# Redesigning a minibinder against a DUF6455 domain-containing protein

The target is a DUF6455 domain-containing protein.

Target sequence: MLGDEARHFWMARSVARVMGLNLAEQMRRGRLRPEEYEVMVAACRGCALVEQCEKWLAEPRVQASTTPPGCRISGPLTRLRRAG

Starting binder: DEWIRLILRDGEYPIELEMPANMSPEILKYMKDVAKGKAEPPKYVIDAIKNFKKKAKEIEETVPPSEYYLKMLEAGDETDKELSELFLKYHN

Structure prediction before any mutation:
């Protein structure tokens, strides 16, 4: 996993953690398949709002209830949080 | 005890710091500035990032592709825990 893919792999994970989701745990529980996460990372790589997302991530928070506005992985993350 | 999360970025490999919400305002401002790129990270943060990069490289070299994503996420979790422990050690 290299370069831009690695950046967005970790960015998507960081958004999940701010929402209170642990994606390793979701994979261990069978709620998130590796193939699904690969699709999420690809969607995140296509995002036009990377700088806004990085600023959002840099703010200290107890927890966020939603993703940054316009986040392309909002759907999957919201589903995982509701299953939760 | 209420905890807050702050994402620290080193370009490619962001790591999460958990801090007590009642931490001294001076320390909170400093760590916020580090997260925003306005201040230099302390050595223990730099070292945590270096340690994570070693874990990630080992995973890339040794872990089957079918387990790769899970093992990488677990390494991130381990690094986040180590960082938060070091934070408390240096600021308690």
């Amino acid at each position: 996993m290299l370069g831009d893919e690695a950046r967005h792999f970790w960015m998507a994970r960081s958004v999940a953690r701010v929402m209170g989701l642990n994606l390793a745990e979701q994979m261990r529980r069978g709620r998130l398949r590796p193939e699904e996460y690969e699709v999420m990372v690809a969607a995140c790589r296509g995002c036009a709002l990377v700088e806004q997302c990085e600023k959002w991530l840099a703010e200290p928070r107890v927890q966020a209830s939603t993703t940054p506005p316009g986040c392309r992985i909002s759907g999957p993350l919201t589903r995982l949080r509701r299953a939760g | 005890d209420e905890w807050i999360r702050l994402i620290l970025r080193d370009g490619e490999y962001p790591i999460e710091l958990e801090m007590p919400a009642n931490m001294s305002p001076e320390i909170l401002k400093y760590m916020k500035d580090v997260a925003k790129g306005k201040a230099e990270p302390p050595k223990y943060v730099i070292d945590a990032i270096k340690n994570f990069k070693k874990k990630a490289k080992e995973i890339e070299e040794t872990v089957p592709p079918s387990e790769y994503y899970l093992k990488m996420l677990e390494a991130g979790d381990e690094t986040d825990k180590e960082l938060s422990e070091l934070f408390l050690k240096y600021h308690n």

All structures and binding outcomes here are computer predictions rather than measurements.

1. With Glu2Gln + Ile4Glu + Arg9Glu, modeling suggests that the binder retains about the same affinity. In and just before its first strand, position 2 lets go of target Val62, position 4 only grazes target Pro60 and Arg61, and position 9 loses its salt bridge to target Glu54. Removing Arg9 also ends a like-charge encounter with target Arg7, which may offset the losses. The starting sequence remains the working design.

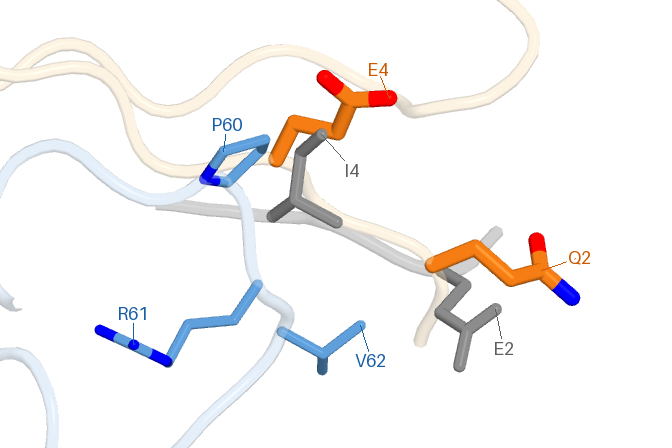
Ile4Glu and Glu2Gln beside target Pro60, Arg61 and Val62, with old side chains gray, new ones orange and target residues blue. Dashes in these pictures mark polar contacts in a single prediction; some don't hold up in repeat predictions, and the text doesn't count them.

2. For Leu70Phe, predicted binding moves neither up nor down appreciably. The ring, on the binder's third helix, lies against target Ala24, Met27 and Arg28, just as leucine does. This patch seems to accept a larger hydrophobic group without rewarding it, and Leu70 stays.

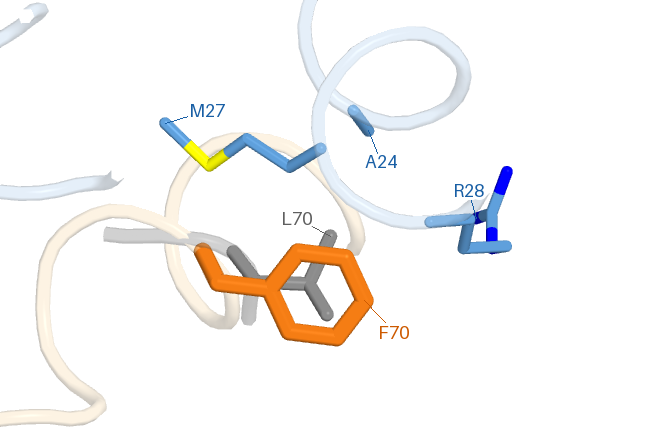
Leu70Phe with target Ala24, Met27 and Arg28.

3. Trp3Lys + Ile4Leu + Asp80Glu in the binder is predicted to strengthen binding. On the first strand, Leu4 covers target Pro60, Arg61 and Val62, where isoleucine reaches only Arg61, while position 3 remains marginal. On the third helix, Glu80 keeps the salt bridges that aspartate makes to target Arg13 and Arg17. Binder Arg5 also picks up target Val18. Leucine's broader packing is a plausible cause, but the three substitutions are not separated, and all enter the working design.

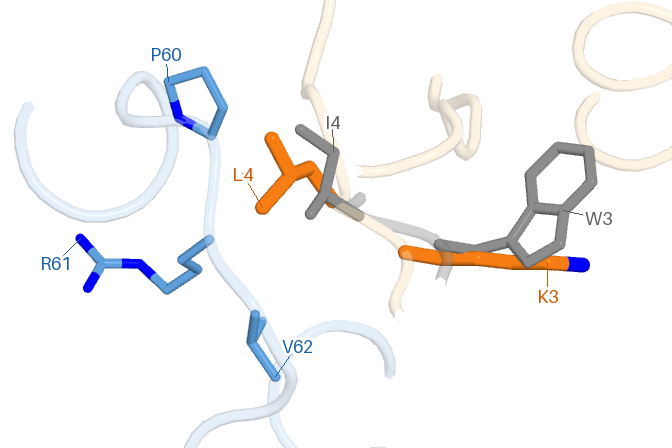
Ile4Leu and Trp3Lys alongside target Pro60, Arg61 and Val62.

4. As far as predicted binding goes, Tyr69Arg is detrimental. The tyrosine, on the third helix, sits among target Phe9, Met27, Pro34, Tyr37 and Glu38. Arginine forms salt bridges to target Glu5 and Glu38 and still meets Phe9, but gives up the other three. The new charge pairs apparently cannot replace a ring in this largely hydrophobic site, so Tyr69 is kept.

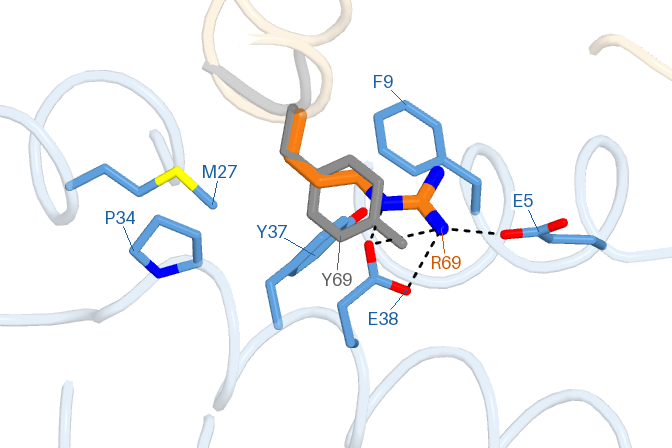
Tyr69Arg among target Glu5, Phe9, Met27, Pro34, Tyr37 and Glu38.

5. The Ser66Pro + Glu74Ala + Asp77Pro variant falls far short of the working design in computed binding. It cannot be placed reliably on the target, so its contacts are unknown. Before the change, Ser66 only brushes target Pro34, Glu74 pairs with target Arg28, and Asp77 pairs with target Arg13 and hydrogen-bonds to target Asn22. The third helix thus loses two acids and gains two prolines, which lack the amide hydrogen that helical bonding uses. Either could contribute, and the set is dropped.

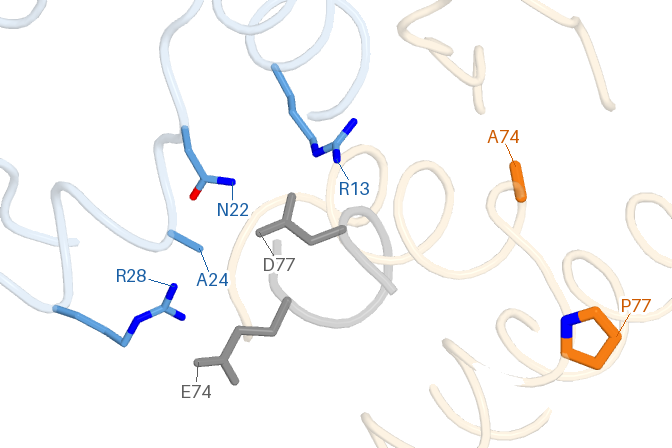
Asp77Pro and Glu74Ala, with the variant superposed on the earlier design's pose, near target Arg13, Asn22, Ala24 and Arg28.

6. The modeled complex suggests that Glu80Lys loosens binding relative to the working design. Glutamate bridges target Arg13 and Arg17, whereas lysine finds no lasting partner, and the binder docks differently. A positive charge facing two arginines probably turns attraction into repulsion. Glu80 stays.

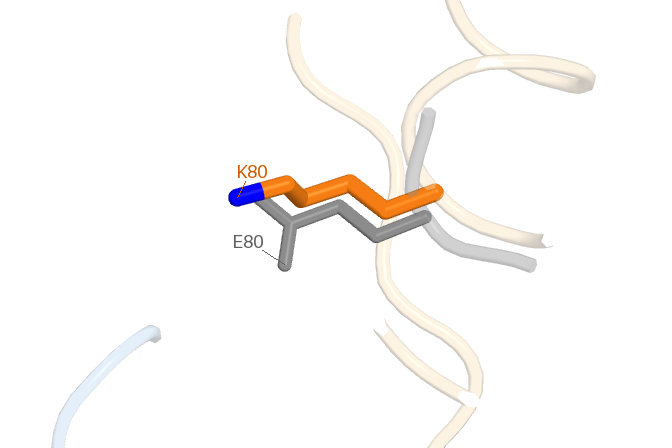
Glu80Lys, with the old binder superposed on the new pose and no target residue near enough to draw.

7. With Glu16Met, modeling suggests that the binder gains affinity. This second-strand position gives up a salt bridge to target Arg13 and a hydrogen bond to target Ser14, keeping only its packing against Arg17. Meanwhile, binder Leu6 gains target Ala58 and Glu59, and binder Ile7 makes a backbone hydrogen bond with target Leu57. Methionine may be cheaper to shield from water than a carboxylate, and may let the first strand settle closer. Met16 joins the working design.

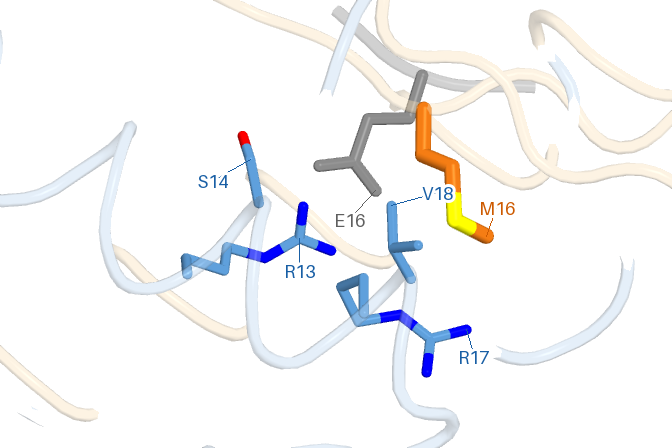
Glu16Met with target Arg13, Ser14, Arg17 and Val18.

8. For Tyr13Phe, predicted binding stays about level. On the second strand, phenylalanine rests against target Trp10, which the tyrosine only skims here, while binder Glu12 loses contact with target Gly3. The hydroxyl seems to matter little either way, and the working design keeps Tyr13.

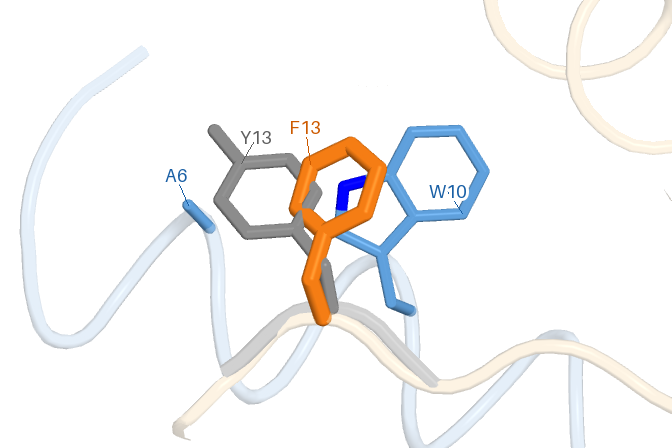
Tyr13Phe near target Ala6 and Trp10.

9. Leu73Pro in the binder is predicted to weaken binding. Leucine projects from the third helix into a site formed by target Phe9, Arg13, Leu23, Ala24 and Met27. Proline reaches only Phe9 and Ala24, and binder Tyr69, a turn away, slips off target Met27 and Pro34. Lost packing and strain on the helix are both likely costs. Leu73 is retained.

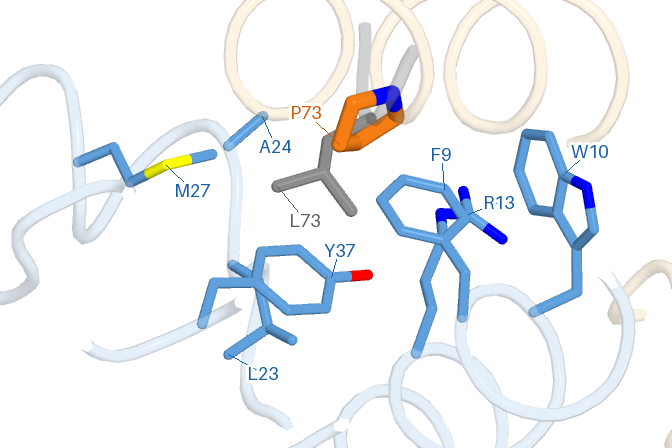
Leu73Pro among target Phe9, Arg13, Leu23, Ala24 and Met27.

10. As far as predicted binding goes, Arg5Glu + Glu80Arg + Leu88Lys is severely detrimental. Binder Arg5 normally lies against target Val18 and Gln63 and shares a backbone hydrogen bond with target Arg61. The binder now adopts another pose, with the new glutamate near the like-charged target Asp4. Position 80 loses both salt bridges, and position 88 has no persistent contact before or after. Arg80 echoes the lysine in design 6, although its share of the loss is not isolated. None is carried forward.

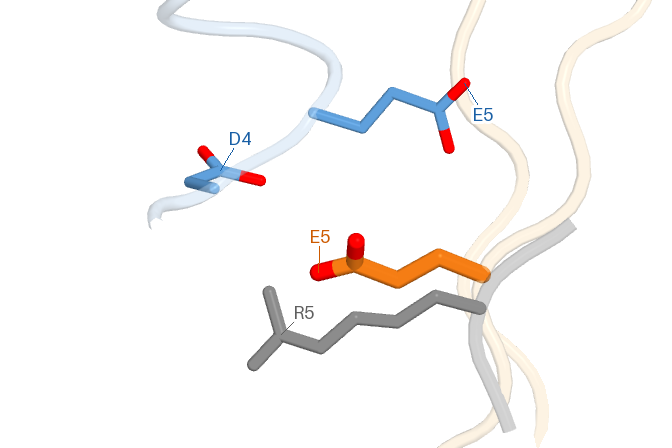
Arg5Glu near target Asp4 and Glu5, with the old binder superposed on the new pose.

11. The Leu73Asp variant underperforms the working design in computed binding. Aspartate finds polar partners, including a salt bridge to target Arg13 and a hydrogen bond to target Tyr37, but abandons target Phe9, Leu23 and Met27. Binder Tyr69 shifts just as it does with Pro73. Since two very different replacements both cost predicted affinity, the site most likely needs leucine's hydrophobic bulk, and Leu73 stays.

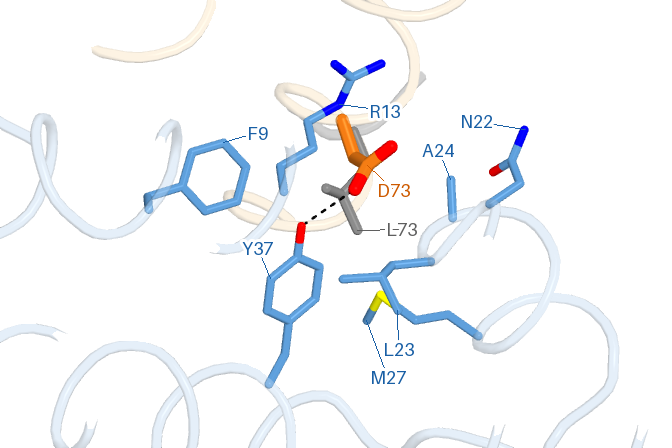
Leu73Asp with target Phe9, Arg13, Leu23, Ala24, Met27 and Tyr37.

12. The modeled complex suggests that Arg9Glu + Met72Pro + Gly76Gln greatly loosens binding. Position 9 now faces its former partner, target Glu54, with a like charge. On the third helix, Pro72 keeps target Trp10 but loses Phe9, while Gln76 packs against target Trp10 and Arg13 and hydrogen-bonds to the latter, as glycine does through its backbone. Arg9Glu is tolerated in different company in design 1, so suspicion falls on the helical proline or on crowding at position 76, though neither is tested alone. The working design is unchanged.

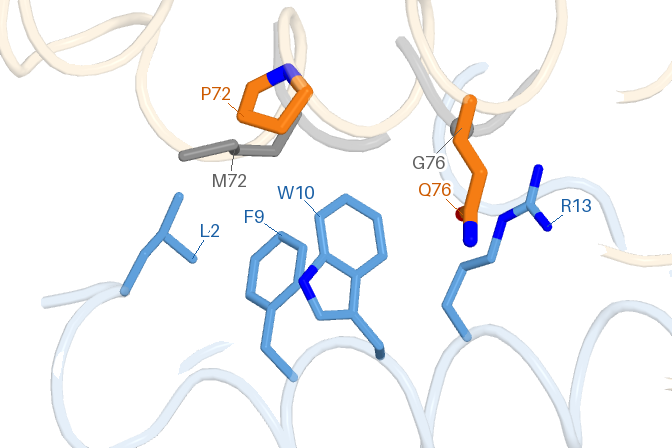
Gly76Gln and Met72Pro beside target Leu2, Phe9, Trp10 and Arg13.

13. With Pro14Phe, modeling suggests that the binder gains affinity. Proline, on the second strand, touches only target Trp10. Phenylalanine keeps that contact and extends to target Met11, Glu54 and Leu57, apparently filling a mostly hydrophobic space between target helices. Binder Glu12 and Met72 also gain contacts with target Ala6 and Met1, respectively. Phe14 enters the working design.

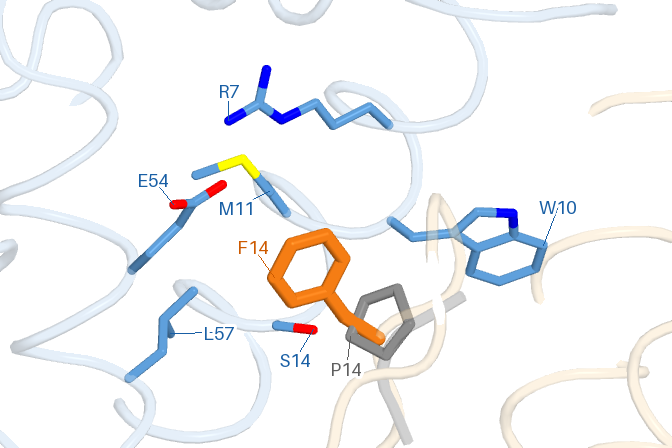
Pro14Phe with target Trp10, Met11, Glu54 and Leu57.

14. For Ala35Asp, predicted binding goes down. The alanine, on the first helix, sits against target Ala58, which aspartate hardly reaches. The binder's first strand also sheds contacts with target Glu59, Pro60 and Gln63. A carboxylate probably suits this small nonpolar contact poorly and disturbs the packing around it. Ala35 is kept.

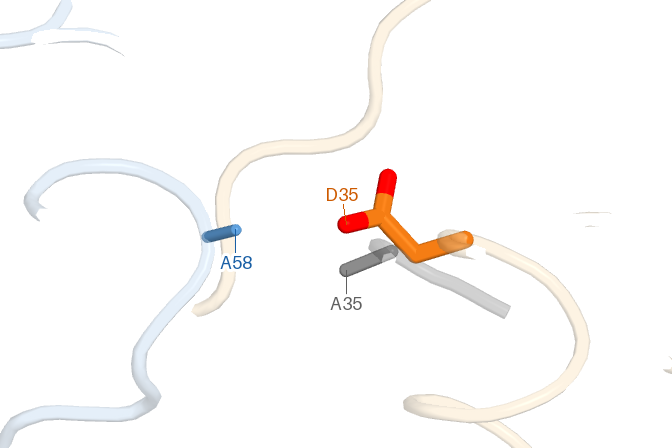
Ala35Asp next to target Ala58.

15. Leu70Tyr in the binder is predicted to leave binding much as it is. Tyrosine keeps the contacts with target Ala24, Met27 and Arg28 and adds a hydrogen bond to Arg28, but binder Tyr69 loses target Met27 and Pro34. As with phenylalanine, a ring fits here without evident net benefit, so Leu70 remains.

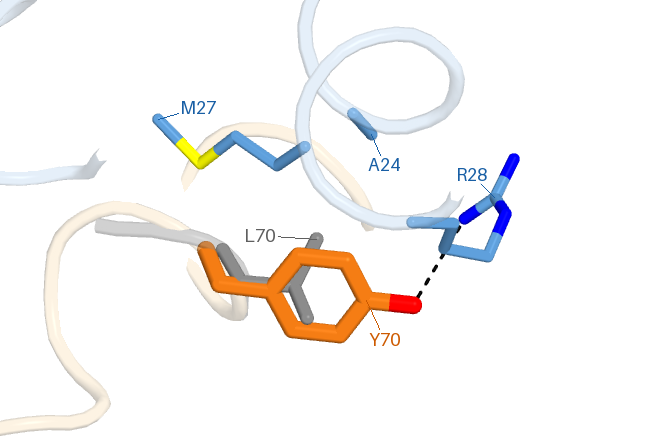
Leu70Tyr with target Ala24, Met27 and Arg28.

16. As far as predicted binding goes, Leu4Arg + Lys36Ile + Phe52Trp is detrimental. Arg4 holds target Pro60 and Arg61 but loses Val62, and binder Arg5 comes away from target Arg17, Val18 and Gln63. On the first helix, Ile36 forfeits the salt bridge to target Glu59. On the second, Trp52 meets target Trp10 as phenylalanine does. The contacts point toward positions 4 and 36 without distinguishing them, and none of the three is adopted.

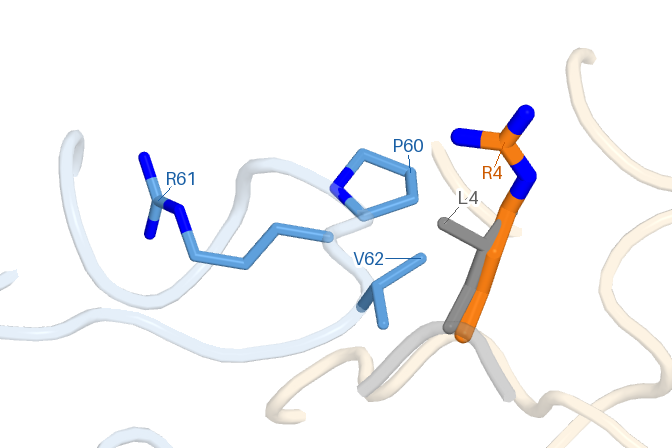
Leu4Arg beside target Pro60, Arg61 and Val62.

17. The Leu4Ile + Phe14Pro + Glu80Asp variant underperforms the working design in computed binding. All three restore starting residues. Ile4 touches only target Pro60 and Pro14 only target Trp10, while Asp80 preserves both salt bridges to target Arg13 and Arg17. Reduced packing is the likely explanation, consistent with the isolated effect of position 14 in design 13. The reversions are discarded.

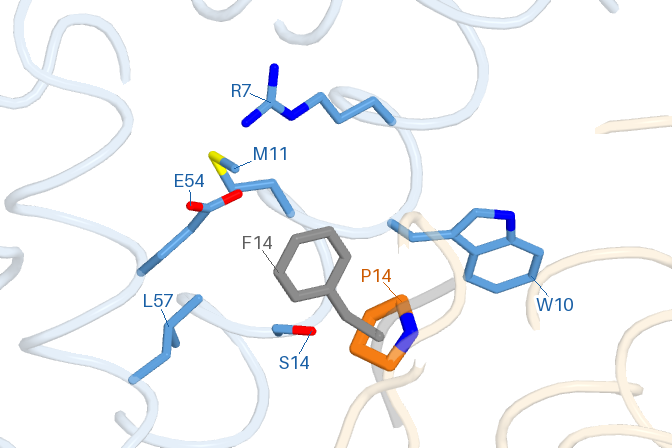
Phe14Pro with target Trp10, Met11, Glu54 and Leu57.

The best overall is design 13, which carries Trp3Lys + Ile4Leu + Pro14Phe + Glu16Met + Asp80Glu. Its predicted binding is far better than that of the starting binder, and its interface is modeled with confidence.

Final binder: DEKLRLILRDGEYFIMLEMPANMSPEILKYMKDVAKGKAEPPKYVIDAIKNFKKKAKEIEETVPPSEYYLKMLEAGDETEKELSELFLKYHN

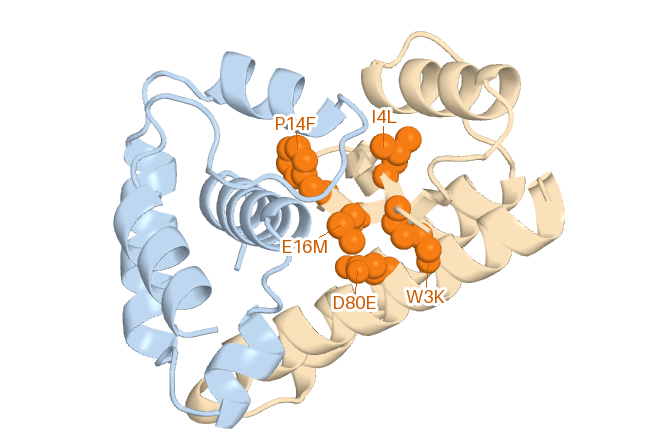
The whole final complex, with the target pale blue, the binder pale orange and side chains that differ from the start as orange spheres.

The predictions favor a binder whose third helix offers both a hydrophobic patch and an acidic one. Binder Tyr69 and Leu73 supply aromatic and aliphatic bulk around target Phe9 and Met27, and trading either for a salt bridge lowers predicted affinity. Position 70 is more permissive, accepting leucine, phenylalanine or tyrosine. Position 80 calls for an acid facing target Arg13 and Arg17. Binder Glu74 and Asp77 also pair with target arginines, although their importance is inferred only from contacts and a combined substitution.

On the strands, the predictions favor nonpolar packing. The clearest cases are phenylalanine at binder position 14, reaching target Trp10, Met11 and Leu57, and methionine at 16, against target Arg17. Leucine at 4, along target Pro60 to Val62, has support only from combined substitutions, while binder Arg5 and Ile7 tie the first strand to the target backbone. On the first helix, alanine suits position 35 better than aspartate, and Lys36 offers a charge partner to target Glu59.

What the predictions disfavor is positive charge at binder position 80, charged residues in the packing sites at 35, 69 and 73, and prolines introduced into the third helix. An added polar contact does not by itself signal improvement against this target, especially when it costs hydrophobic packing.